Interviewer: How does this 73-residue minibinder sit on its target, D-ribose pyranase from Bacillota?

Target sequence: MKKTGILNAELVGELAKIRHQDKLVICDIGFPIPKGATVVDVSLAEGIPTFMQVLKAVLNEIIVEDYTIFDFMKQYNTEYYNQIQKFFVNQTHAEVSMPEFVELSREAKLFIRTGEGRPASNILLTSATGVKEMNCKLDIKFDTIL

Starting binder: MDPLEELEQTEAFKELAAMRGDGSEEEFDYMVNSLMRAFGLPGYNNPPEFRRLLRNFKRRVRRAQREYRRANQ

The two are predicted to dock like this:
Amino acid sequence: MKKTGILNAELVGELAKIRHQDKLVICDIGFPIPKGATVVDVSLAEGIPTFMQVLKAVLNEIIVEDYTIFDFMKQYNTEYYNQIQKFFVNQTHAEVSMPEFVELSREAKLFIRTGEGRPASNILLTSATGVKEMNCKLDIKFDTIL
Amino acid sequence: MDPLEELEQTEAFKELAAMRGDGSEEEFDYMVNSLMRAFGLPGYNNPPEFRRLLRNFKRRVRRAQREYRRANQ
């Protein structure tokens, strides 16, 4: 049995395929995932798992150089906005309209669907090369994740 | 004030009204739903009264899109 990290075998497998500059989306329960996309649906019920639980678990597994979020997240989901700003120290980012995010998401290699219902709970991540400066600052303890 | 009238005054609504109308119905429905959820209106659990409210708001967005296109020809 794995000692730490993501236990979902499909999710672990798809994350292992992510290479430098590949894109992935972590999205809320309703996000319009493009037809034919590679999807790992981890939703159990509305609000379970949360966007933030899944984001933290993924950022513990992969290195990210850039992220994109909805331009209204700060106003309408301030709690998640503030947490995201703490994770990303050296990464570049963009805040874009919903239509622009949906268009950019068509380039994603992987979609991870959460059970999240709160507004603006979507992020597009760009994978980095494995350099320490691109590690996110996470306050994750395995006993809090589980 | 009518919750839909308050939504119509937001920058996010204006961005939706200004978008090109060539996306899928699913994409449009998601964006409309996201604005409604941002204002504390019913989300993905769809009681019958929410479906009517959603349809009404979609009509308002589509009308605003037509007006935007006319004003910017």

Designer: Mostly through its third helix. There, Tyr30 hydrogen-bonds to target Asp28 and Asn122, while Glu27 and Arg37 form salt bridges with target Arg106 and Asp28, respectively. The second helix and nearby loops add contacts. Every structure and effect here is computed, and none is measured.

Interviewer: Binder Glu15 lies near the like-charged target Asp71, Ala38 touches target Tyr76 and Pro119, and Tyr44 touches target Ile29 and Gly30. Glu15 to Gln, Ala38 to Ser and Tyr44 to Arg: good idea or bad for binding?

Designer: Bad; predicted binding drops. Gln15 hydrogen-bonds to target Asp71 and Ser38 keeps its neighbours, but Arg44 finds no lasting contact and binder Arg37 loses its salt bridge. Those losses may outweigh the new bond.

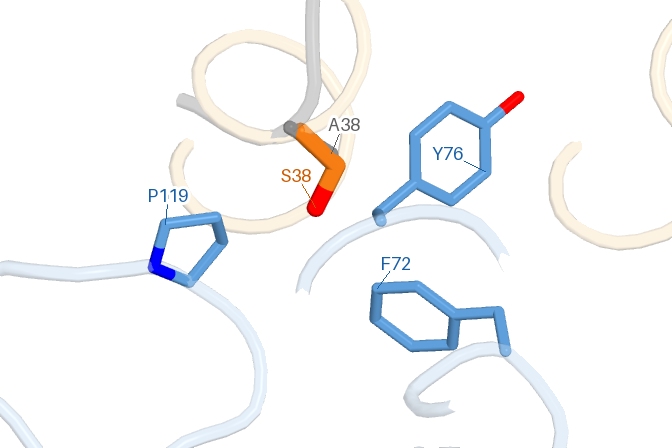
Ala38 to Ser near target Phe72, Tyr76 and Pro119, with the old side chain gray, the new one orange and target residues blue. These views use one predicted model apiece and draw its polar contacts as dashes; the description keeps to bonds found in a majority of the models.

Interviewer: Glu26 rests against target Pro32, and Arg37, besides its salt bridge, bonds to the backbone of target Gly117 and Arg118. Do Glu26 to Gln and Arg37 to Lys weaken or strengthen binding?

Designer: Neither; the prediction is steady. Gln26 keeps its contact, while Lys37 retains only the Gly117 bond, so the salt bridge seems dispensable.

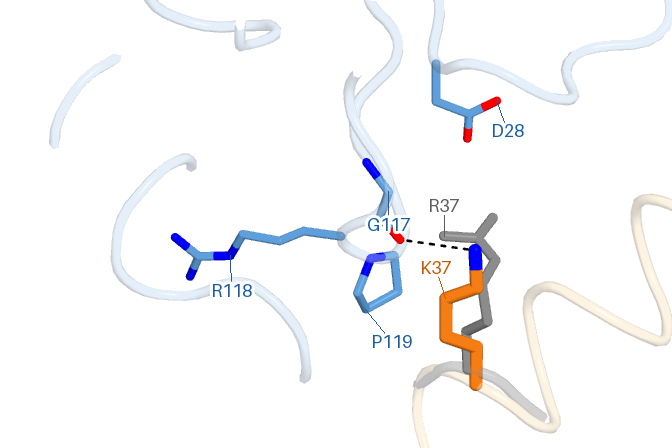
Arg37 to Lys, with target Asp28, Gly117, Arg118 and Pro119.

Interviewer: Glu27 touches target Pro32, Val102 and Arg106, and Tyr44 lies against target Ile29 and Gly30. Are Glu27 to Asp and Tyr44 to Phe gain-of-affinity substitutions?

Designer: No, computed affinity is about unchanged. Both keep their contacts, salt bridge included, suggesting that a shorter acid suffices at 27 and the hydroxyl at 44 matters little.

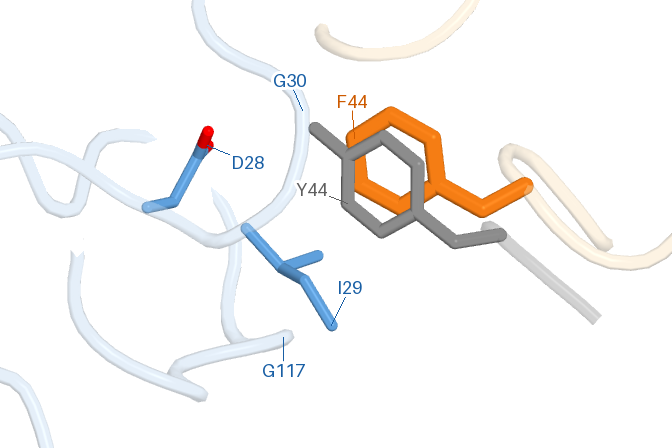
Tyr44 to Phe, with target Asp28, Ile29, Gly30 and Gly117.

Interviewer: Gly23, in a loop, has no regular contact, and Ser34 grazes target Phe72, Met98 and Pro119. True or false: Gly23 to Ala with Ser34 to Thr changes binding very little.

Designer: False; predicted binding improves, and this mutant becomes the baseline. Thr34 settles against target Met98, while Ala23 stays off the target. Threonine's extra methyl may fill a gap, or alanine may stiffen the loop. The gain comes despite a few lost contacts, including Arg37's salt bridge.

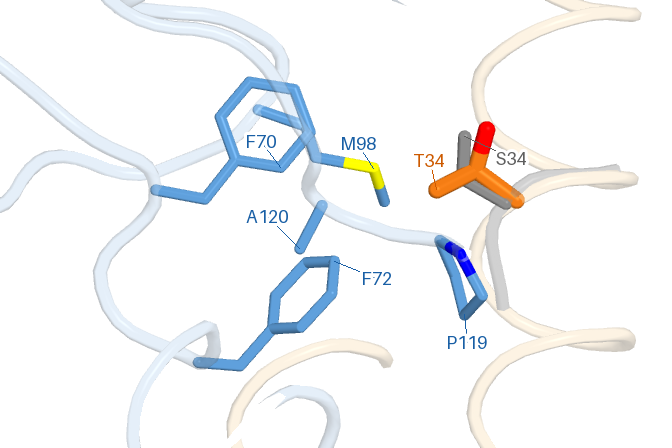
Ser34 to Thr, with target Phe70, Phe72, Met98 and Pro119.

Interviewer: Glu26 touches target Pro32, Thr34 touches target Met98, and Phe39 now only brushes target Tyr76. Good idea or bad: Glu26 to Lys, Thr34 to Val and Phe39 to His?

Designer: Bad; modelled binding falls. Val34 adds target Phe70 and the other two keep their partners, but binder Glu15 loses target Ser97 and Ala38 loses target Pro119. The contacts don't single out a culprit.

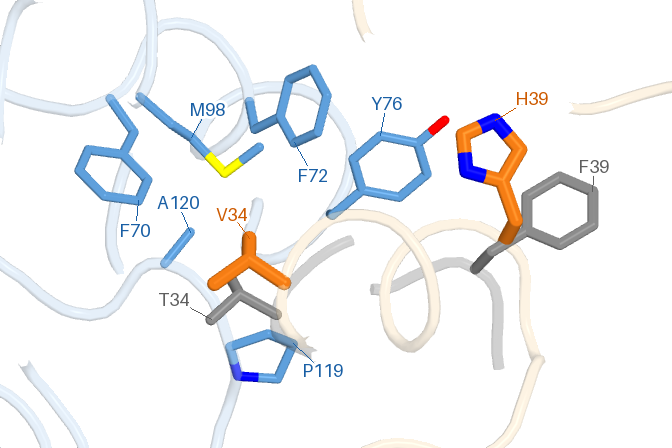
Thr34 to Val and Phe39 to His, with target Phe70, Tyr76 and Met98.

Interviewer: Glu15 touches target Ser97, and Arg37 bonds to target Gly117. Tyr30 makes its hydrogen bonds while nestling against target Gly30, Phe31 and Pro32. Do Glu15 to Asp, Tyr30 to His and Arg37 to Lys strengthen or weaken binding?

Designer: They sharply weaken predicted binding, and no reliable placement emerges. Lys37 was tolerated earlier, so I suspect His30, probably too short to reach tyrosine's partners, though Asp15 may contribute.

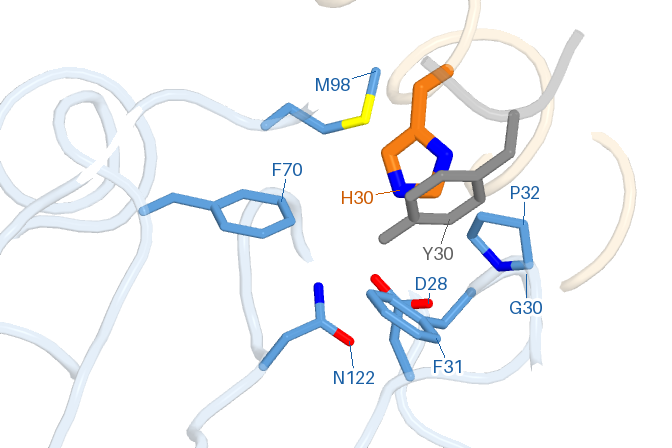
Tyr30 to His, with target Asp28, Phe31, Pro32 and Asn122.

Interviewer: Met19 leans on target Pro99, and Phe39 skims target Tyr76. Do Met19 to Val and Phe39 to Leu give a gain in affinity?

Designer: No, expected affinity is greatly reduced. Both new residues touch the same partners, but the binder shifts. Perhaps these smaller side chains support the original placement less well.

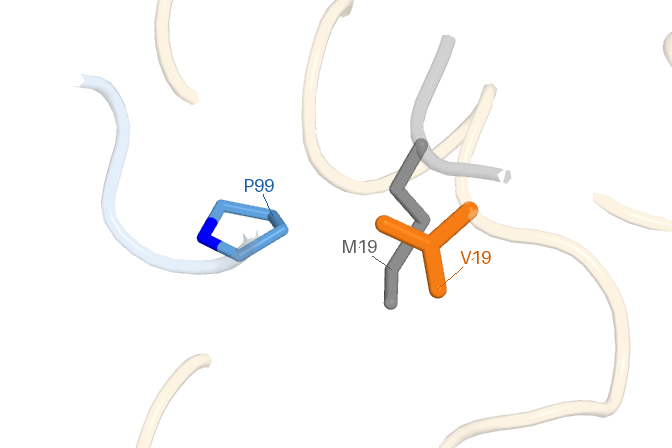
Met19 to Val, with target Pro99.

Interviewer: Tyr30 bonds to target Asp28 and Asn122, and Leu35 lightly touches target Met98. True or false: Tyr30 to Trp with Leu35 to Lys makes little difference.

Designer: False; predicted binding deteriorates, and the binder sits differently. Trp30 loses both hydrogen bonds and lies among hydrophobic target residues, including Phe70, Phe72 and Met98, while Lys35 bonds to the backbone of target Gly117. The larger ring probably cannot fit as tyrosine does.

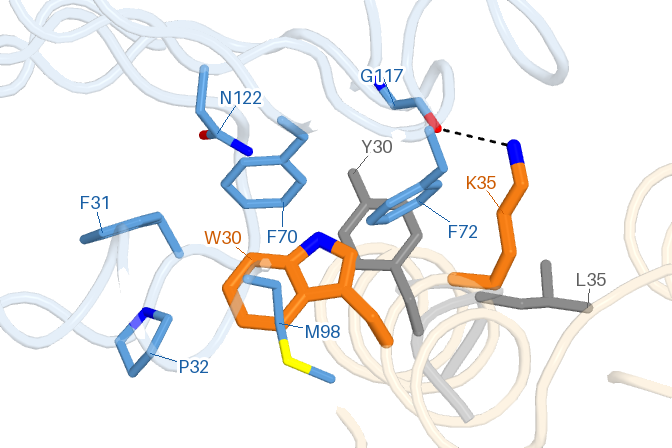
Tyr30 to Trp and Leu35 to Lys, with the old binder laid onto the new pose near target Phe31, Phe70, Met98 and Gly117.

Interviewer: Thr10 grazes target Tyr76, and Tyr30 has its usual partners around target Asp28. Thr10 to Val and Tyr30 to Glu: good idea or bad?

Designer: Bad; computed binding drops steeply, leaving the binder's position uncertain. Glu30 is the likelier cause, since it removes the ring and would put negative charge beside target Asp28.

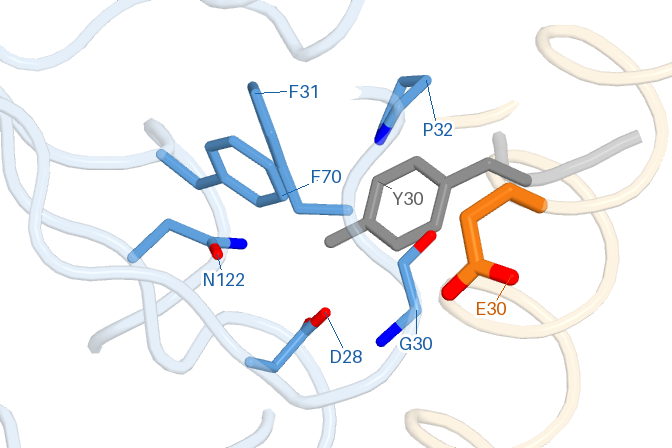
Tyr30 to Glu, laid onto the earlier design's pose, with target Asp28, Phe31 and Asn122.

Interviewer: Tyr30 bonds to target Asp28 and Asn122, Leu35 brushes target Met98, and Arg37 bonds to target Gly117. Is binding weaker or stronger with Tyr30 to Phe, Leu35 to Ile and Arg37 to Leu?

Designer: Weaker, the prediction says. Ile35 meets target Met98 and Leu37 meets target Pro119. Phe30 keeps most of the ring's contacts but neither hydrogen bond, which points to the missing hydroxyl without isolating it.

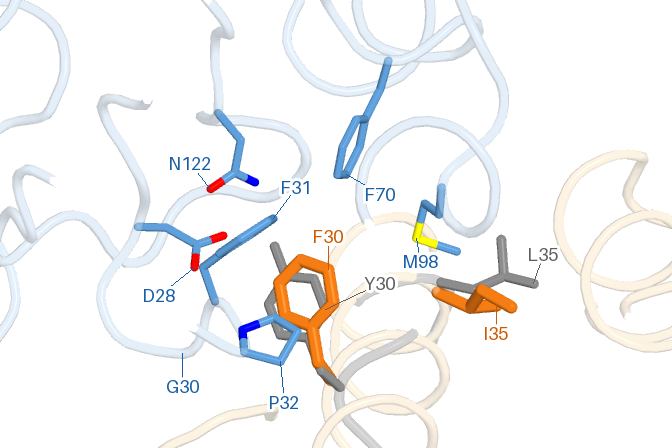
Tyr30 to Phe and Leu35 to Ile, with target Asp28, Phe31, Met98 and Asn122.

Interviewer: Thr34 sits against target Met98, which Leu35 just reaches. Do Thr34 to Ile and Leu35 to Trp raise affinity?

Designer: No, modelled affinity falls a long way, with no dependable binding arrangement. Enlarging two neighbouring residues may overcrowd this patch.

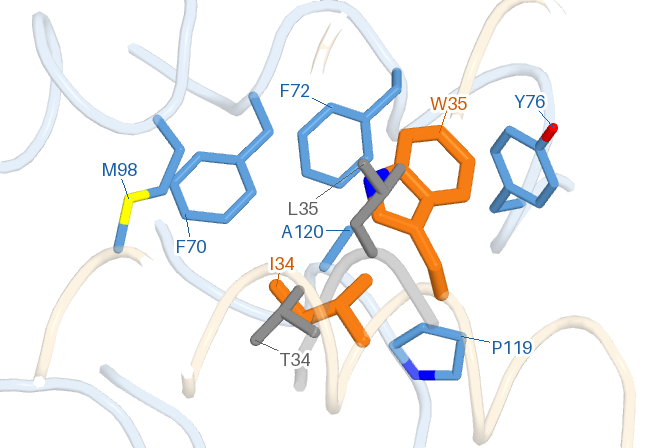
Thr34 to Ile and Leu35 to Trp, with target Phe70, Phe72, Tyr76 and Met98.

Interviewer: Leu16 makes faint contact with target Pro99, and Arg37 bonds to target Gly117. True or false: Leu16 to Ile with Arg37 to Glu leaves binding much the same.

Designer: False; predicted binding deteriorates badly, and the binder cannot be placed with confidence. Glu37 might be repelled by target Asp28 and Glu46, or the branched Ile16 might disturb its helix.

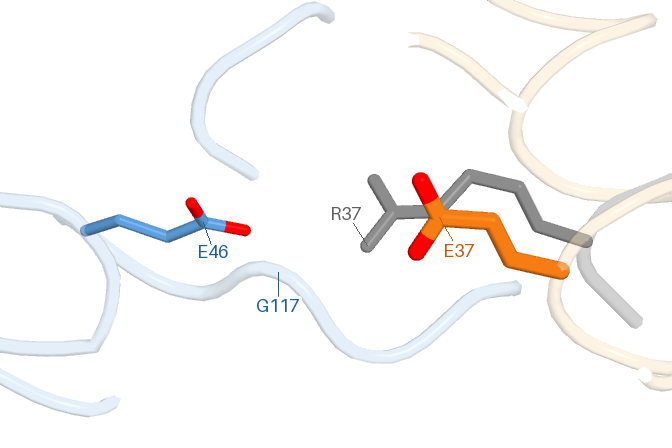
Arg37 to Glu, laid onto the earlier design's pose, with target Glu46 and Gly117.

Interviewer: Glu26 touches target Pro32, Arg37 bonds to target Gly117, and Ala38 meets target Tyr76 and Pro119. Are Glu26 to Met, Arg37 to Trp and Ala38 to Tyr a good idea or a bad one?

Designer: Bad; expected binding drops heavily. Yet Met26 keeps its contact, Trp37 reaches target Pro119, and Tyr38 adds target Phe72, Ala120 and a hydrogen bond to Pro119's backbone. The contacts don't explain the loss, though two big rings may strain the fit.

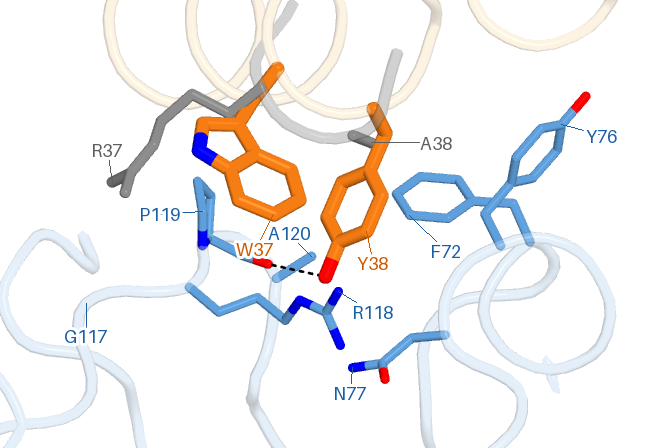
Ala38 to Tyr and Arg37 to Trp, with target Phe72, Tyr76, Pro119 and Ala120.

Interviewer: Glu15 rests on target Ser97, and Glu27 pairs with target Arg106 beside Pro32 and Val102. Do Glu15 to Ser and Glu27 to Leu weaken or strengthen binding?

Designer: They weaken it greatly in the prediction. Ser15 hardly reaches target Ser97, and Leu27 keeps only target Val102. Since Asp27 preserved the salt bridge and was tolerated, losing that charge pair is a plausible cause.

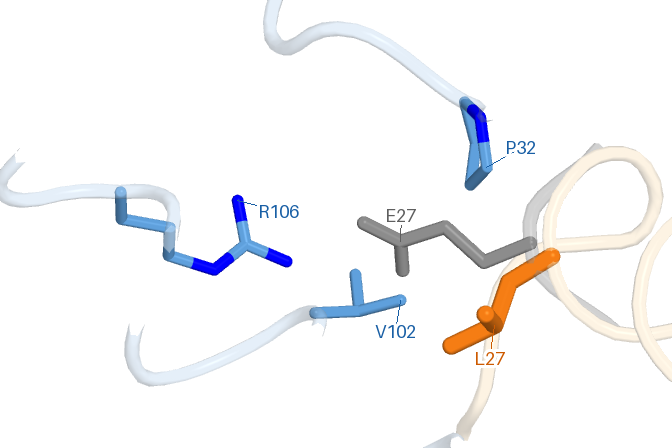
Glu27 to Leu, with target Pro32, Val102 and Arg106.

Interviewer: Met19 touches target Pro99, while Pro42 has no consistent contact. Are Met19 to Tyr and Pro42 to Ser gain-of-affinity substitutions?

Designer: Yes, predicted affinity improves, and both enter the baseline. Tyr19 keeps target Pro99 and hydrogen-bonds to target Glu103, while binder Leu35 now sits against target Phe72 and Met98. Ser42 still has no partner, so tyrosine's reach and hydroxyl are the likelier explanation, though they aren't tested alone.

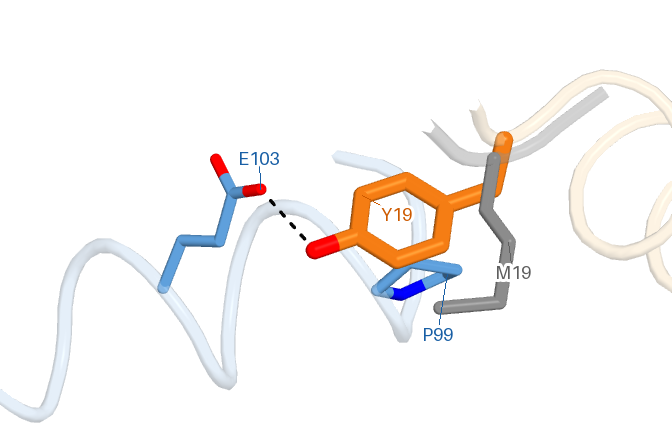
Met19 to Tyr, with target Pro99 and Glu103.

Interviewer: Asp22 grazes target Arg106, Met36 has no stable contact, and Arg37 bonds to target Gly117. True or false: Asp22 to Glu, Met36 to Leu and Arg37 to Ile change binding very little.

Designer: False; computed binding improves, and all three are kept. Glu22 makes a backbone hydrogen bond with target Arg106, Leu36 stays off the target, and Ile37 rests on target Pro119. Binder Tyr44 also gains target Ile29, Gly30 and Gly117. A compact hydrophobe may suit position 37, but Leu37 also reached that proline in a mutant that fared worse, so the credit is uncertain.

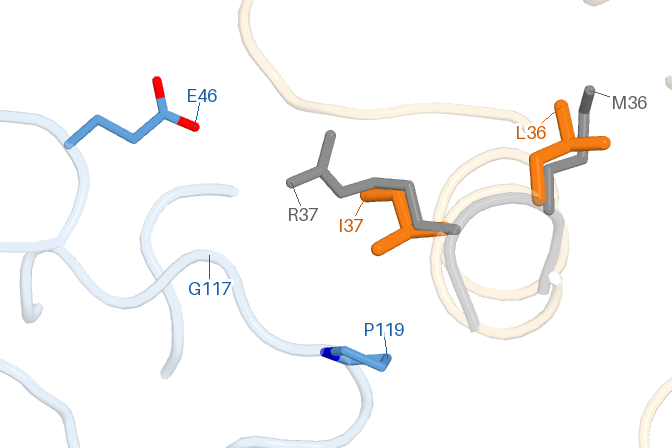
Arg37 to Ile and Met36 to Leu, with target Glu46, Gly117 and Pro119.

Interviewer: Which design is best overall?

Designer: That last mutant, predicted to bind far better than the start, with a confidently modelled interface. It carries Tyr19, Glu22, Ala23, Thr34, Leu36, Ile37 and Ser42.

Final binder: MDPLEELEQTEAFKELAAYRGEASEEEFDYMVNTLLIAFGLSGYNNPPEFRRLLRNFKRRVRRAQREYRRANQ

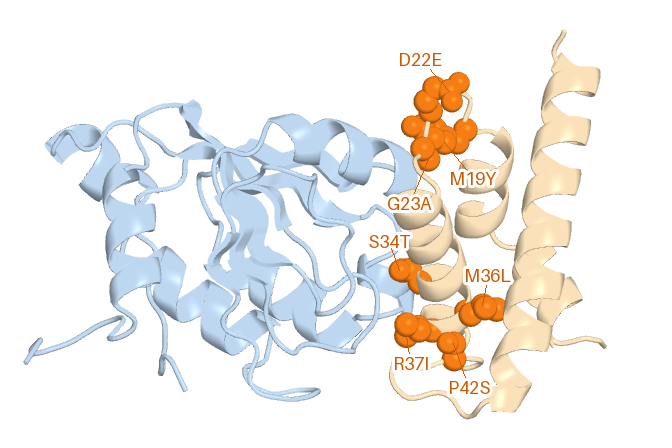
The final complex, with the target pale blue, the binder pale orange and side chains that differ from the start as orange spheres.

Interviewer: What does this target want from a binder?

Designer: The predictions favor tyrosine at binder position 30, its ring against target Gly30, Phe31 and Pro32 and its hydroxyl bonding to target Asp28 and Asn122. Every mutant replacing it fares worse. They also favor an acid at 27 for target Arg106, and tyrosine at 19 for target Pro99 and Glu103.

Along the hydrophobic stretch formed by target Phe72, Tyr76, Met98 and Pro119, they favor moderate sizes: Met31, Thr34, Leu35, Ile37 and Ala38. An aromatic residue at 44 covers target Ile29 and Gly30.

They argue against acids at 30 or 37, bulky rings at 35, 37 or 38, and losing the charge at 27. Because the substitutions always come in groups, each single-position preference remains an inference.